# Substitutions in a nanobody against a DUF559 domain-containing protein

The target is a DUF559 domain-containing protein from a Hyphomonadaceae bacterium.

Target sequence: MRNAKTQKFARSLRNSPTKAETILWKILRNLNIEKVKFRRQHPIPPYITDFAALEIKLIIEVDGATHSTEAELMYDQARTNFLVEKGFEIIRVWNDDIYKNLSGVLEYLASRISELKQTNKQTH

Starting nanobody, numbered sequentially like the target: EVQLVESGGGLVQAGGSLRLSCAASGSTLSGNYVGWYRQAPGKQRVVVASISSFGAINYSNSVKGRFTISRDNAKNTVYLQMNSLKPEDTAVYYCWLRTQLADSYWGQGTQVTVSS

Computed backbone of the complex, before any changes:
Amino acid sequence: MRNAKTQKFARSLRNSPTKAETILWKILRNLNIEKVKFRRQHPIPPYITDFAALEIKLIIEVDGATHSTEAELMYDQARTNFLVEKGFEIIRVWNDDIYKNLSGVLEYLASRISELKQTNKQTH
Amino acid sequence: EVQLVESGGGLVQAGGSLRLSCAASGSTLSGNYVGWYRQAPGKQRVVVASISSFGAINYSNSVKGRFTISRDNAKNTVYLQMNSLKPEDTAVYYCWLRTQLADSYWGQGTQVTVSS
Repeated sequence: MRNAKTQKFARSLRNSPTKAETILWKILRNLNIEKVKFRRQHPIPPYITDFAALEIKLIIEVDGATHSTEAELMYDQARTNFLVEKGFEIIRVWNDDIYKNLSGVLEYLASRISELKQTNKQTH
Repeated sequence: EVQLVESGGGLVQAGGSLRLSCAASGSTLSGNYVGWYRQAPGKQRVVVASISSFGAINYSNSVKGRFTISRDNAKNTVYLQMNSLKPEDTAVYYCWLRTQLADSYWGQGTQVTVSS
């Protein structure tokens, strides 16, 4: 059943990749940082994530909308809380950063992936 | 708790300047999306300027070249320098913070009135 505020519907339509998501995906595939594999548009029901690295429990979310309605903001907050409760780390990246500072985004992601990979090894 | 407090609004003549400030507490501005929005009487709140998490800056077309957004991470404060003000810029200006965890916070707003 669809949310009356259309946030779930809008997210479902965004399951088709945006330009920013396509740019980031190509690079995540090619970088292969620490041999960590990402899956694009990976379902963690009832939600679909933009990119997920299940091995290190990392989700990368591309945020391109100026979310202006309270319902849309509440939906995003509930979704993020659910994913965090499932043990995922969330990194949110904005479209403008992908377009205008991609190198900064990639440096941050590489650093966090390495840290998460090391932390997972140490906790075992 | 996260709080955003705007200041610097007021009455100014067309062609004048104002500098808005938004001081944040309970969360850092660094690493998050911060923006200025405005709401004119009877209109929807719309984005004016923003700094994304990794430093990308964006302006609405109506303010490009006249407004400058900046951030002072040491003071945990974001600014909006508004130059060449027009009567059409009259609005309540709001600071908005959106965190990596999709939490959103609004300031109380500060009135800017530009007289002709």

All structures and binding effects here are inferred by computation, not observed in experiments.

## Step 1: A102I and D103Q

With A102I and D103Q, the binder likely ranks far below the starting design, which remains the template, the best design so far. In the template's CDR3, Ala102 rests against target Asp76 and Asp103 hydrogen-bonds to target Gln77. The variant has no reliable placement on the target. Larger side chains may crowd this helix, but neither substitution can be singled out.

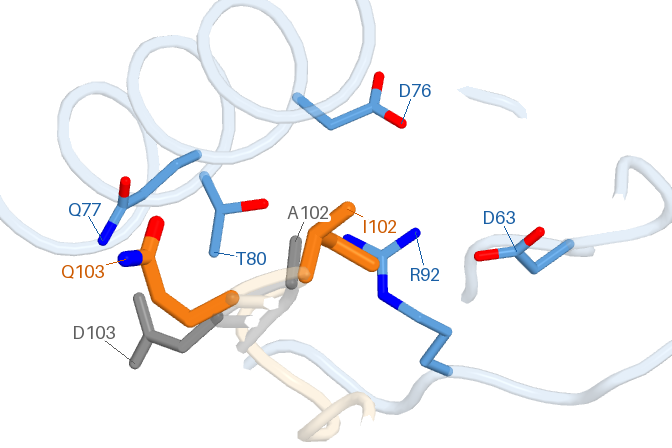
A102I and D103Q overlaid on the template's pose near target Asp76 and Gln77, with old side chains gray, new ones orange and target residues blue. Here and below, any dashes link polar atoms that lie close in one sampled model; the discussion ignores those that don't recur across predictions.

## Step 2: Q100E and L101I

The binder bearing Q100E and L101I is predicted to engage the target far less tightly than the template, and is dropped. In CDR3, Gln100 lies against target Arg92, with hydrogen bonds involving the backbones of both, and Leu101 contacts target Thr80. Glutamate might seem a good partner for arginine, but its side chain cannot donate a hydrogen bond, while isoleucine branches closer to the backbone than leucine. Either could explain why no convincing complex emerges.

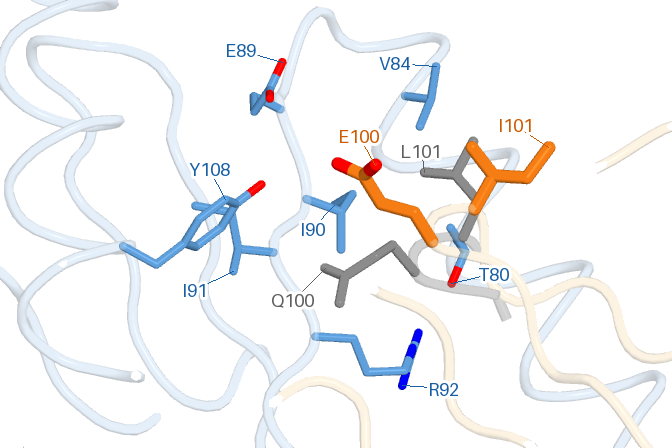
Q100E and L101I overlaid on the template's pose near target Thr80 and Arg92.

## Step 3: Y33Q

The Y33Q substitution reduces predicted affinity and is not kept. Position 33 in CDR1 touches target Trp94 with either side chain, but the pose shifts. Binder Tyr37 and Arg45 pick up contacts with target His67 and Glu70, while CDR2 loses Ser53's contacts with Trp94 and Asp97 and Phe54's hydrogen bond to Asp97. The aromatic ring probably helps seat the binder.

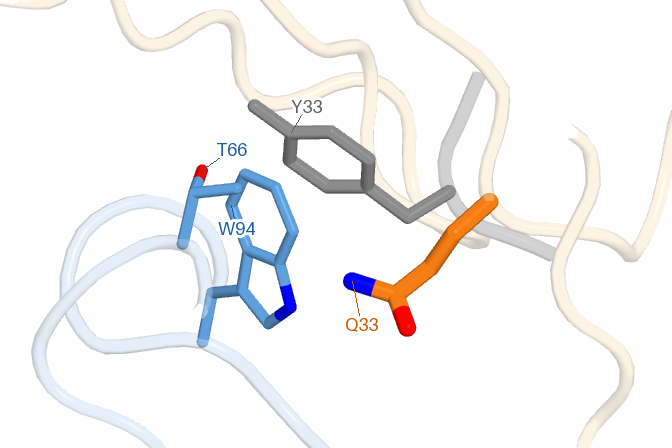
Y33Q beside target Thr66 and Trp94.

## Step 4: R98Y

R98Y appears beneficial to predicted binding and enters the template. Arg98 in CDR3 forms salt bridges with target Asp63 and Asp76, but also sits near the positive Arg92. Tyrosine keeps the packing against target Trp94, adds Leu73 and hydrogen-bonds to Asp76. Binder Ser52 also gains contacts with Trp94 and Asp97. In this background, added packing and relief of repulsion may outweigh the lost salt bridges.

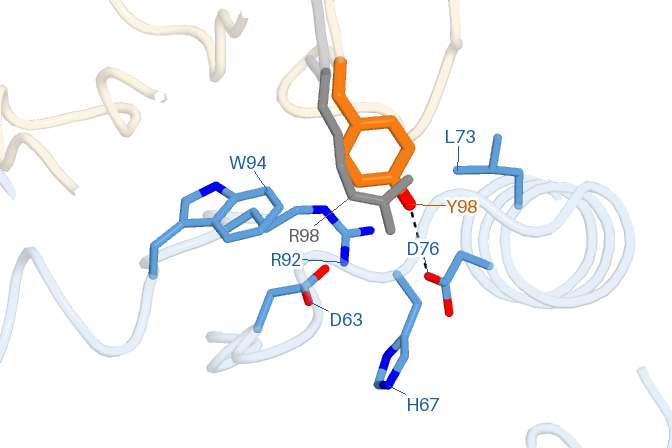
R98Y among target Asp63, Leu73, Asp76, Arg92 and Trp94.

## Step 5: S104E

Against the target, the S104E variant is predicted to perform far worse than the template, which stands. Ser104 in CDR3 only grazes target Leu73, yet with glutamate the model finds no dependable pose. A longer, charged side chain may be hard to accommodate beside that leucine.

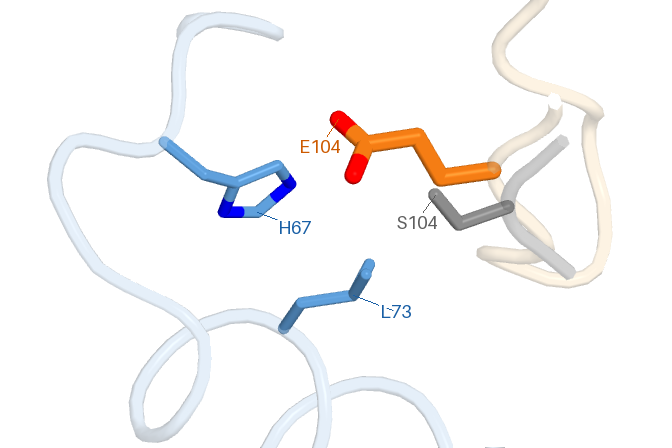
S104E near target His67 and Leu73.

## Step 6: N32S and N58T

Carrying N32S and N58T, the binder is expected to underperform the template by a wide margin, so the pair is discarded. Asn32 in CDR1 has no consistent target contact, whereas Asn58 in CDR2 hydrogen-bonds to target Asp96. The variant cannot be placed with confidence, so whether that bond survives is unknown, as is which substitution matters.

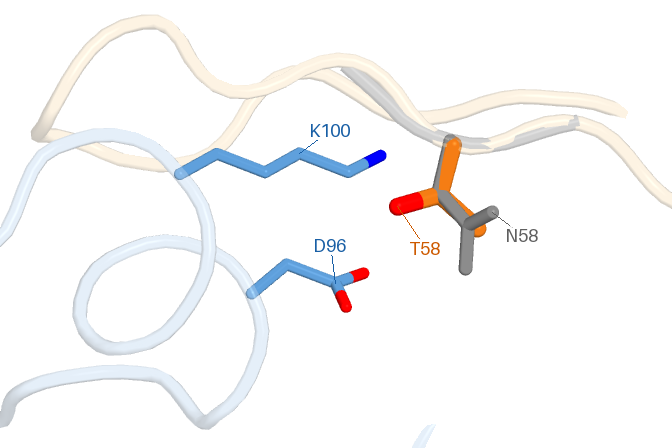
N58T overlaid on the template's pose near target Asp96 and Lys100.

## Step 7: G31L

With G31L, the binder likely ranks below the template, which is retained. Neither glycine nor leucine makes lasting contact with the target from this CDR1 position, so the contacts do not explain the decline.

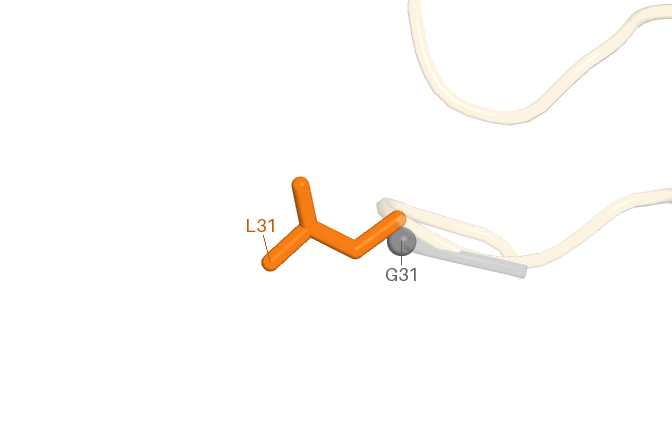
G31L, with no target residue close enough to be drawn.

## Step 8: G31L and S53G

The binder bearing G31L and S53G is predicted to engage the target more tightly and becomes the template. Leu31 now reaches target Tyr108 and makes a backbone hydrogen bond to Trp94. In CDR2, Gly53 gives up serine's hydrogen bond to Trp94 but keeps the backbone bond to target Asp97. Binder Tyr98 also switches its hydrogen bond from Asp76 to Asp63.

Since G31L alone ranks lower, S53G makes the difference here, perhaps by leaving room for CDR1 to approach. Whether it would help without Leu31 is untested.

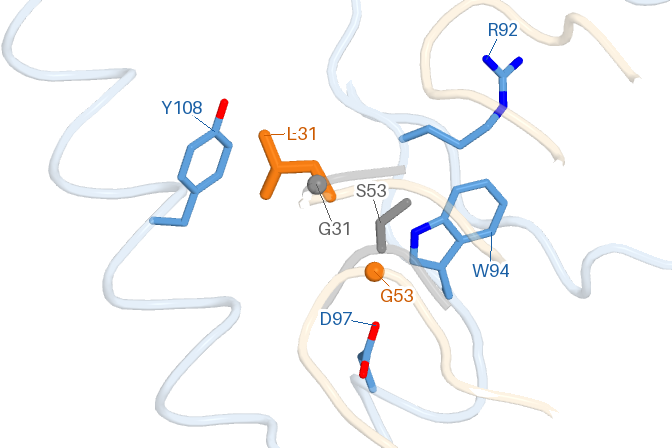
S53G and G31L near target Trp94, Asp97 and Tyr108.

## Step 9: A56Y, Y98R and T99D

Together, A56Y, Y98R and T99D reduce predicted affinity and are set aside. Ala56 in CDR2 nestles against target Asp96, Asp97 and Lys100. Tyrosine loses the packing and backbone bond with Asp97, and binder Gly55, Ile57 and Asn58 lose hydrogen bonds to Asp97 or Lys100. In CDR3, Arg98 restores the salt bridges but gives up target His67, while position 99 stays marginal to the interface. The losses around position 56 suggest that its bulk disturbs CDR2, though this is not isolated.

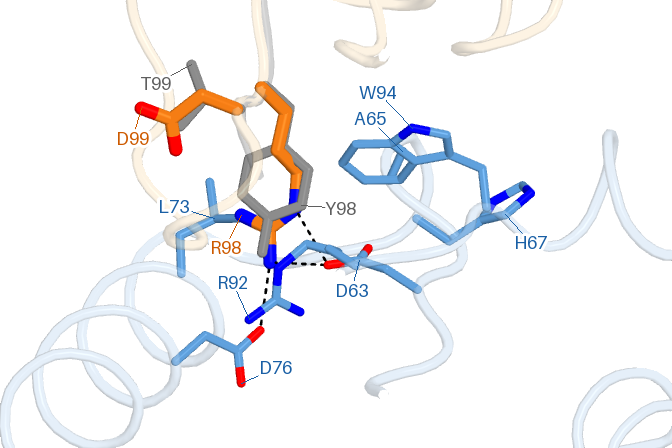
Y98R and T99D near target Asp63, His67, Asp76, Arg92 and Trp94.

## Step 10: N32S, S52G and Y98R

The combination of N32S, S52G and Y98R appears beneficial in the model and is carried into the template. Position 32 only skims target Trp94, before and after. Gly52 in CDR2 surrenders serine's packing against Trp94, and binder Phe54 now contacts that ring. Arg98 trades tyrosine's contacts with target Ala65, His67, Leu73 and Trp94 for salt bridges to Asp63 and Asp76, despite the nearby Arg92.

A slimmer CDR2 may settle more closely, but no single substitution can take the credit. Set beside step 4, this suggests that the preferred residue at 98 depends on the surrounding loops.

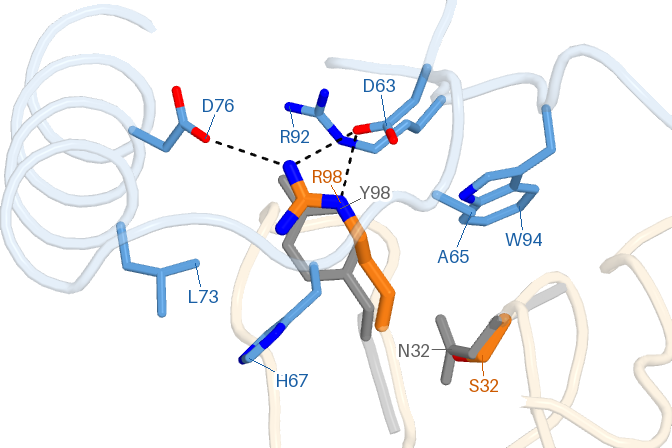
Y98R and N32S near target Asp63, Asp76, Arg92 and Trp94.

## Step 11: R98I and L101I

The variant with R98I and L101I is predicted to perform far worse than the template and is dropped, having no credible pose. Isoleucine at 98 cannot pair with target Asp63 or Asp76, whereas arginine and tyrosine both offer polar groups. Leu101, which packs against target Thr80 and bonds to it through the backbone, is also replaced. L101I recurs from step 2, making it suspect, but it is never tested alone.

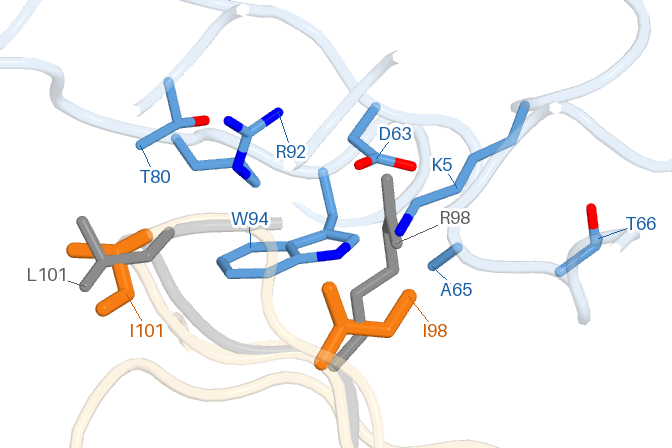
R98I and L101I near target Asp63, Thr80, Arg92 and Trp94.

## Step 12: N58T and D103N

Carrying N58T and D103N, the binder is expected to roughly match the template, which stays in place. Thr58 preserves asparagine's hydrogen bonds to target Asp96 and Lys100. Asn103 turns a glancing contact with target Gln77 into a hydrogen bond, without evident benefit.

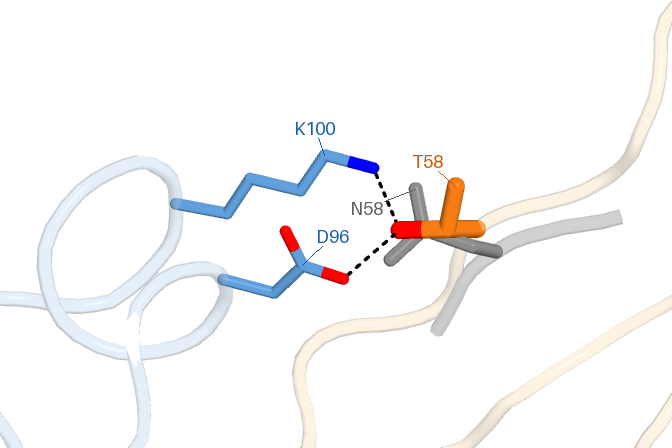
N58T beside target Asp96 and Lys100.

## Step 13: N58T

With N58T alone, the binder likely ranks alongside the template, so Asn58 stays. The bonds to target Asp96 and Lys100 persist, suggesting that either small polar side chain serves. Threonine is tolerated here and Ser32 is already in the template, so the result of step 6 probably reflects that pairing or its earlier background.

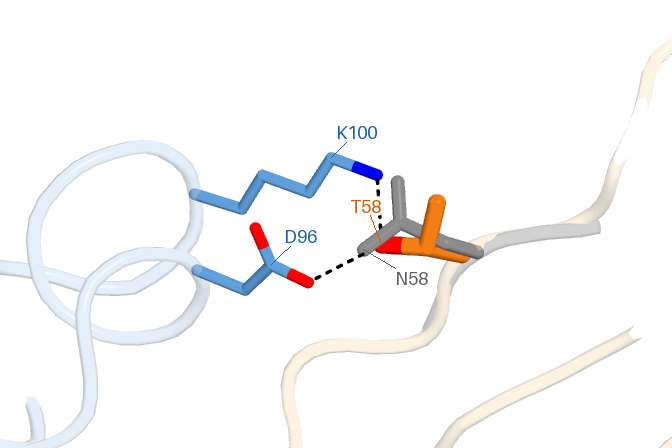
N58T on its own, near target Asp96 and Lys100.

## Step 14: G53R

The binder bearing G53R is predicted to engage the target far less tightly than the template, which keeps Gly53. Arginine retains the backbone bond to target Asp97, lies against Trp94 and Tyr108, and hydrogen-bonds to the latter. However, binder Leu31 loses Tyr108, and Phe54 loses Val93 and Trp94. The long side chain seems to displace its neighbors' hydrophobic packing, consistent with step 8.

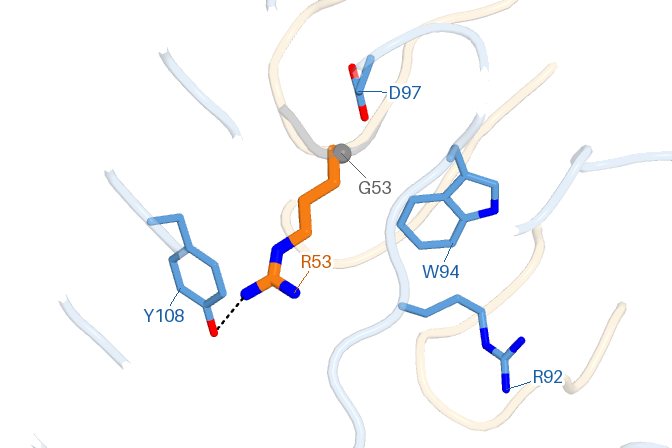
G53R among target Trp94, Asp97 and Tyr108.

## Step 15: D103N

The D103N substitution is about neutral for predicted affinity and is not adopted. As in step 12, asparagine hydrogen-bonds to target Gln77, which aspartate only brushes. Such a bond may merely replace one to water.

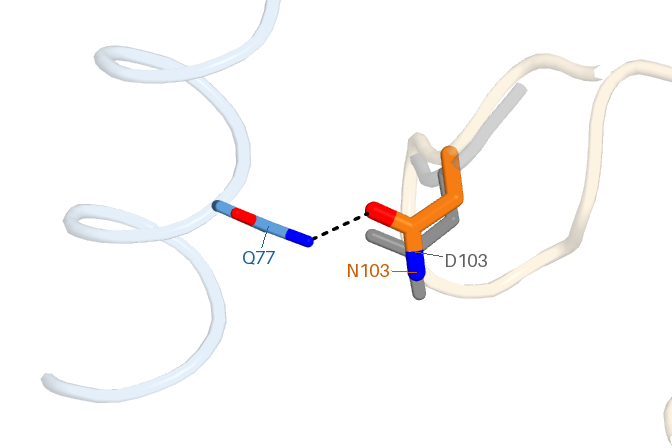
D103N beside target Gln77.

## Step 16: L31Y and S32D

L31Y with S32D appears inconsequential for modelled binding, leaving the template unchanged. Tyr31 packs against target Tyr108 as leucine does and adds a backbone bond to Trp94, while Asp32, like serine, scarcely meets Trp94. Either large side chain at 31 seems able to cover Tyr108.

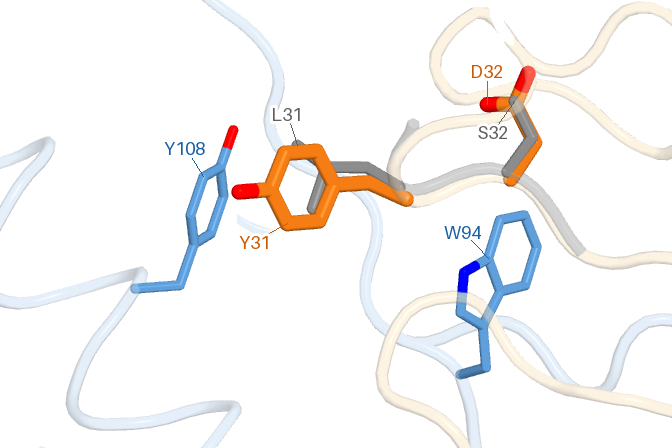
L31Y and S32D near target Trp94 and Tyr108.

## Step 17: G52R

Against the target, the G52R variant is predicted to perform far worse than the template and is not kept. Gly52 lightly touches target Asp97, which might seem to invite a salt bridge, but arginine yields no trustworthy pose. There is probably too little room where CDR2 meets the target.

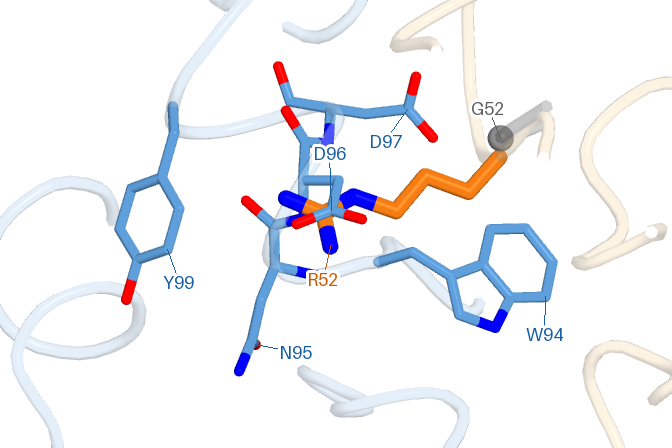
G52R overlaid on the template's pose near target Trp94, Asp96 and Asp97.

## The final design

The best design is the template from step 10. It differs from the start by G31L, N32S, S52G and S53G, with position 98 back to arginine. It is predicted to bind far better than the start, and its interface is modelled with confidence.

Final sequence: EVQLVESGGGLVQAGGSLRLSCAASGSTLSLSYVGWYRQAPGKQRVVVASIGGFGAINYSNSVKGRFTISRDNAKNTVYLQMNSLKPEDTAVYYCWLRTQLADSYWGQGTQVTVSS

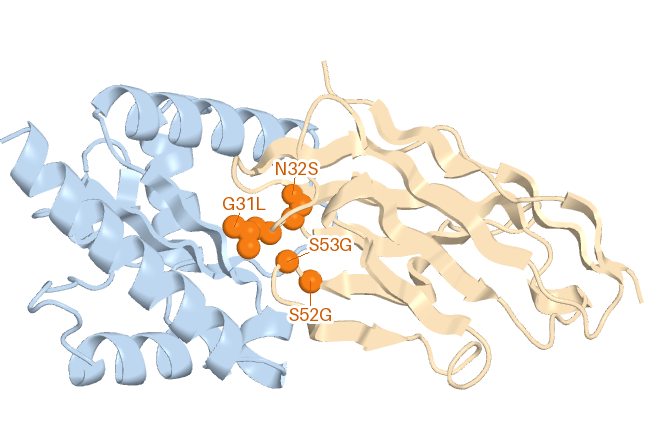
The final complex, with the target pale blue, the binder pale orange and side chains that differ from the start as orange spheres.

## What this target wants from a binder

The predictions favor a compact CDR2 whose backbone, from Gly53 to Ile57, hydrogen-bonds to target Asp97, Lys100 and Asn101. That fit goes with glycine at binder positions 52 and 53, alanine at 56, and asparagine or threonine at 58 facing target Asp96 and Lys100.

They also favor hydrophobic cover for target Val93, Trp94, Val105 and Tyr108. Binder Phe54, never varied, reaches all of these. Tyr33 adds a ring against Trp94, and leucine or tyrosine at 31 meets Tyr108 once Gly53 is present.

In CDR3, the favored residues at 98 are arginine or tyrosine, depending on context, each offering a polar group to target Asp63 or Asp76. Binder Gln100, Leu101 and Ala102 line target Arg92, Thr80 and Asp76 and are best retained, although they are varied only in pairs. Position 103 accepts aspartate or asparagine.

The predictions disfavor arginine at 52 or 53, glutamine at 33 and glutamate at 104, and cast doubt on bulk at 56 and isoleucine at 98 or 101. A new contact counts for little here if the side chain making it unseats its neighbors.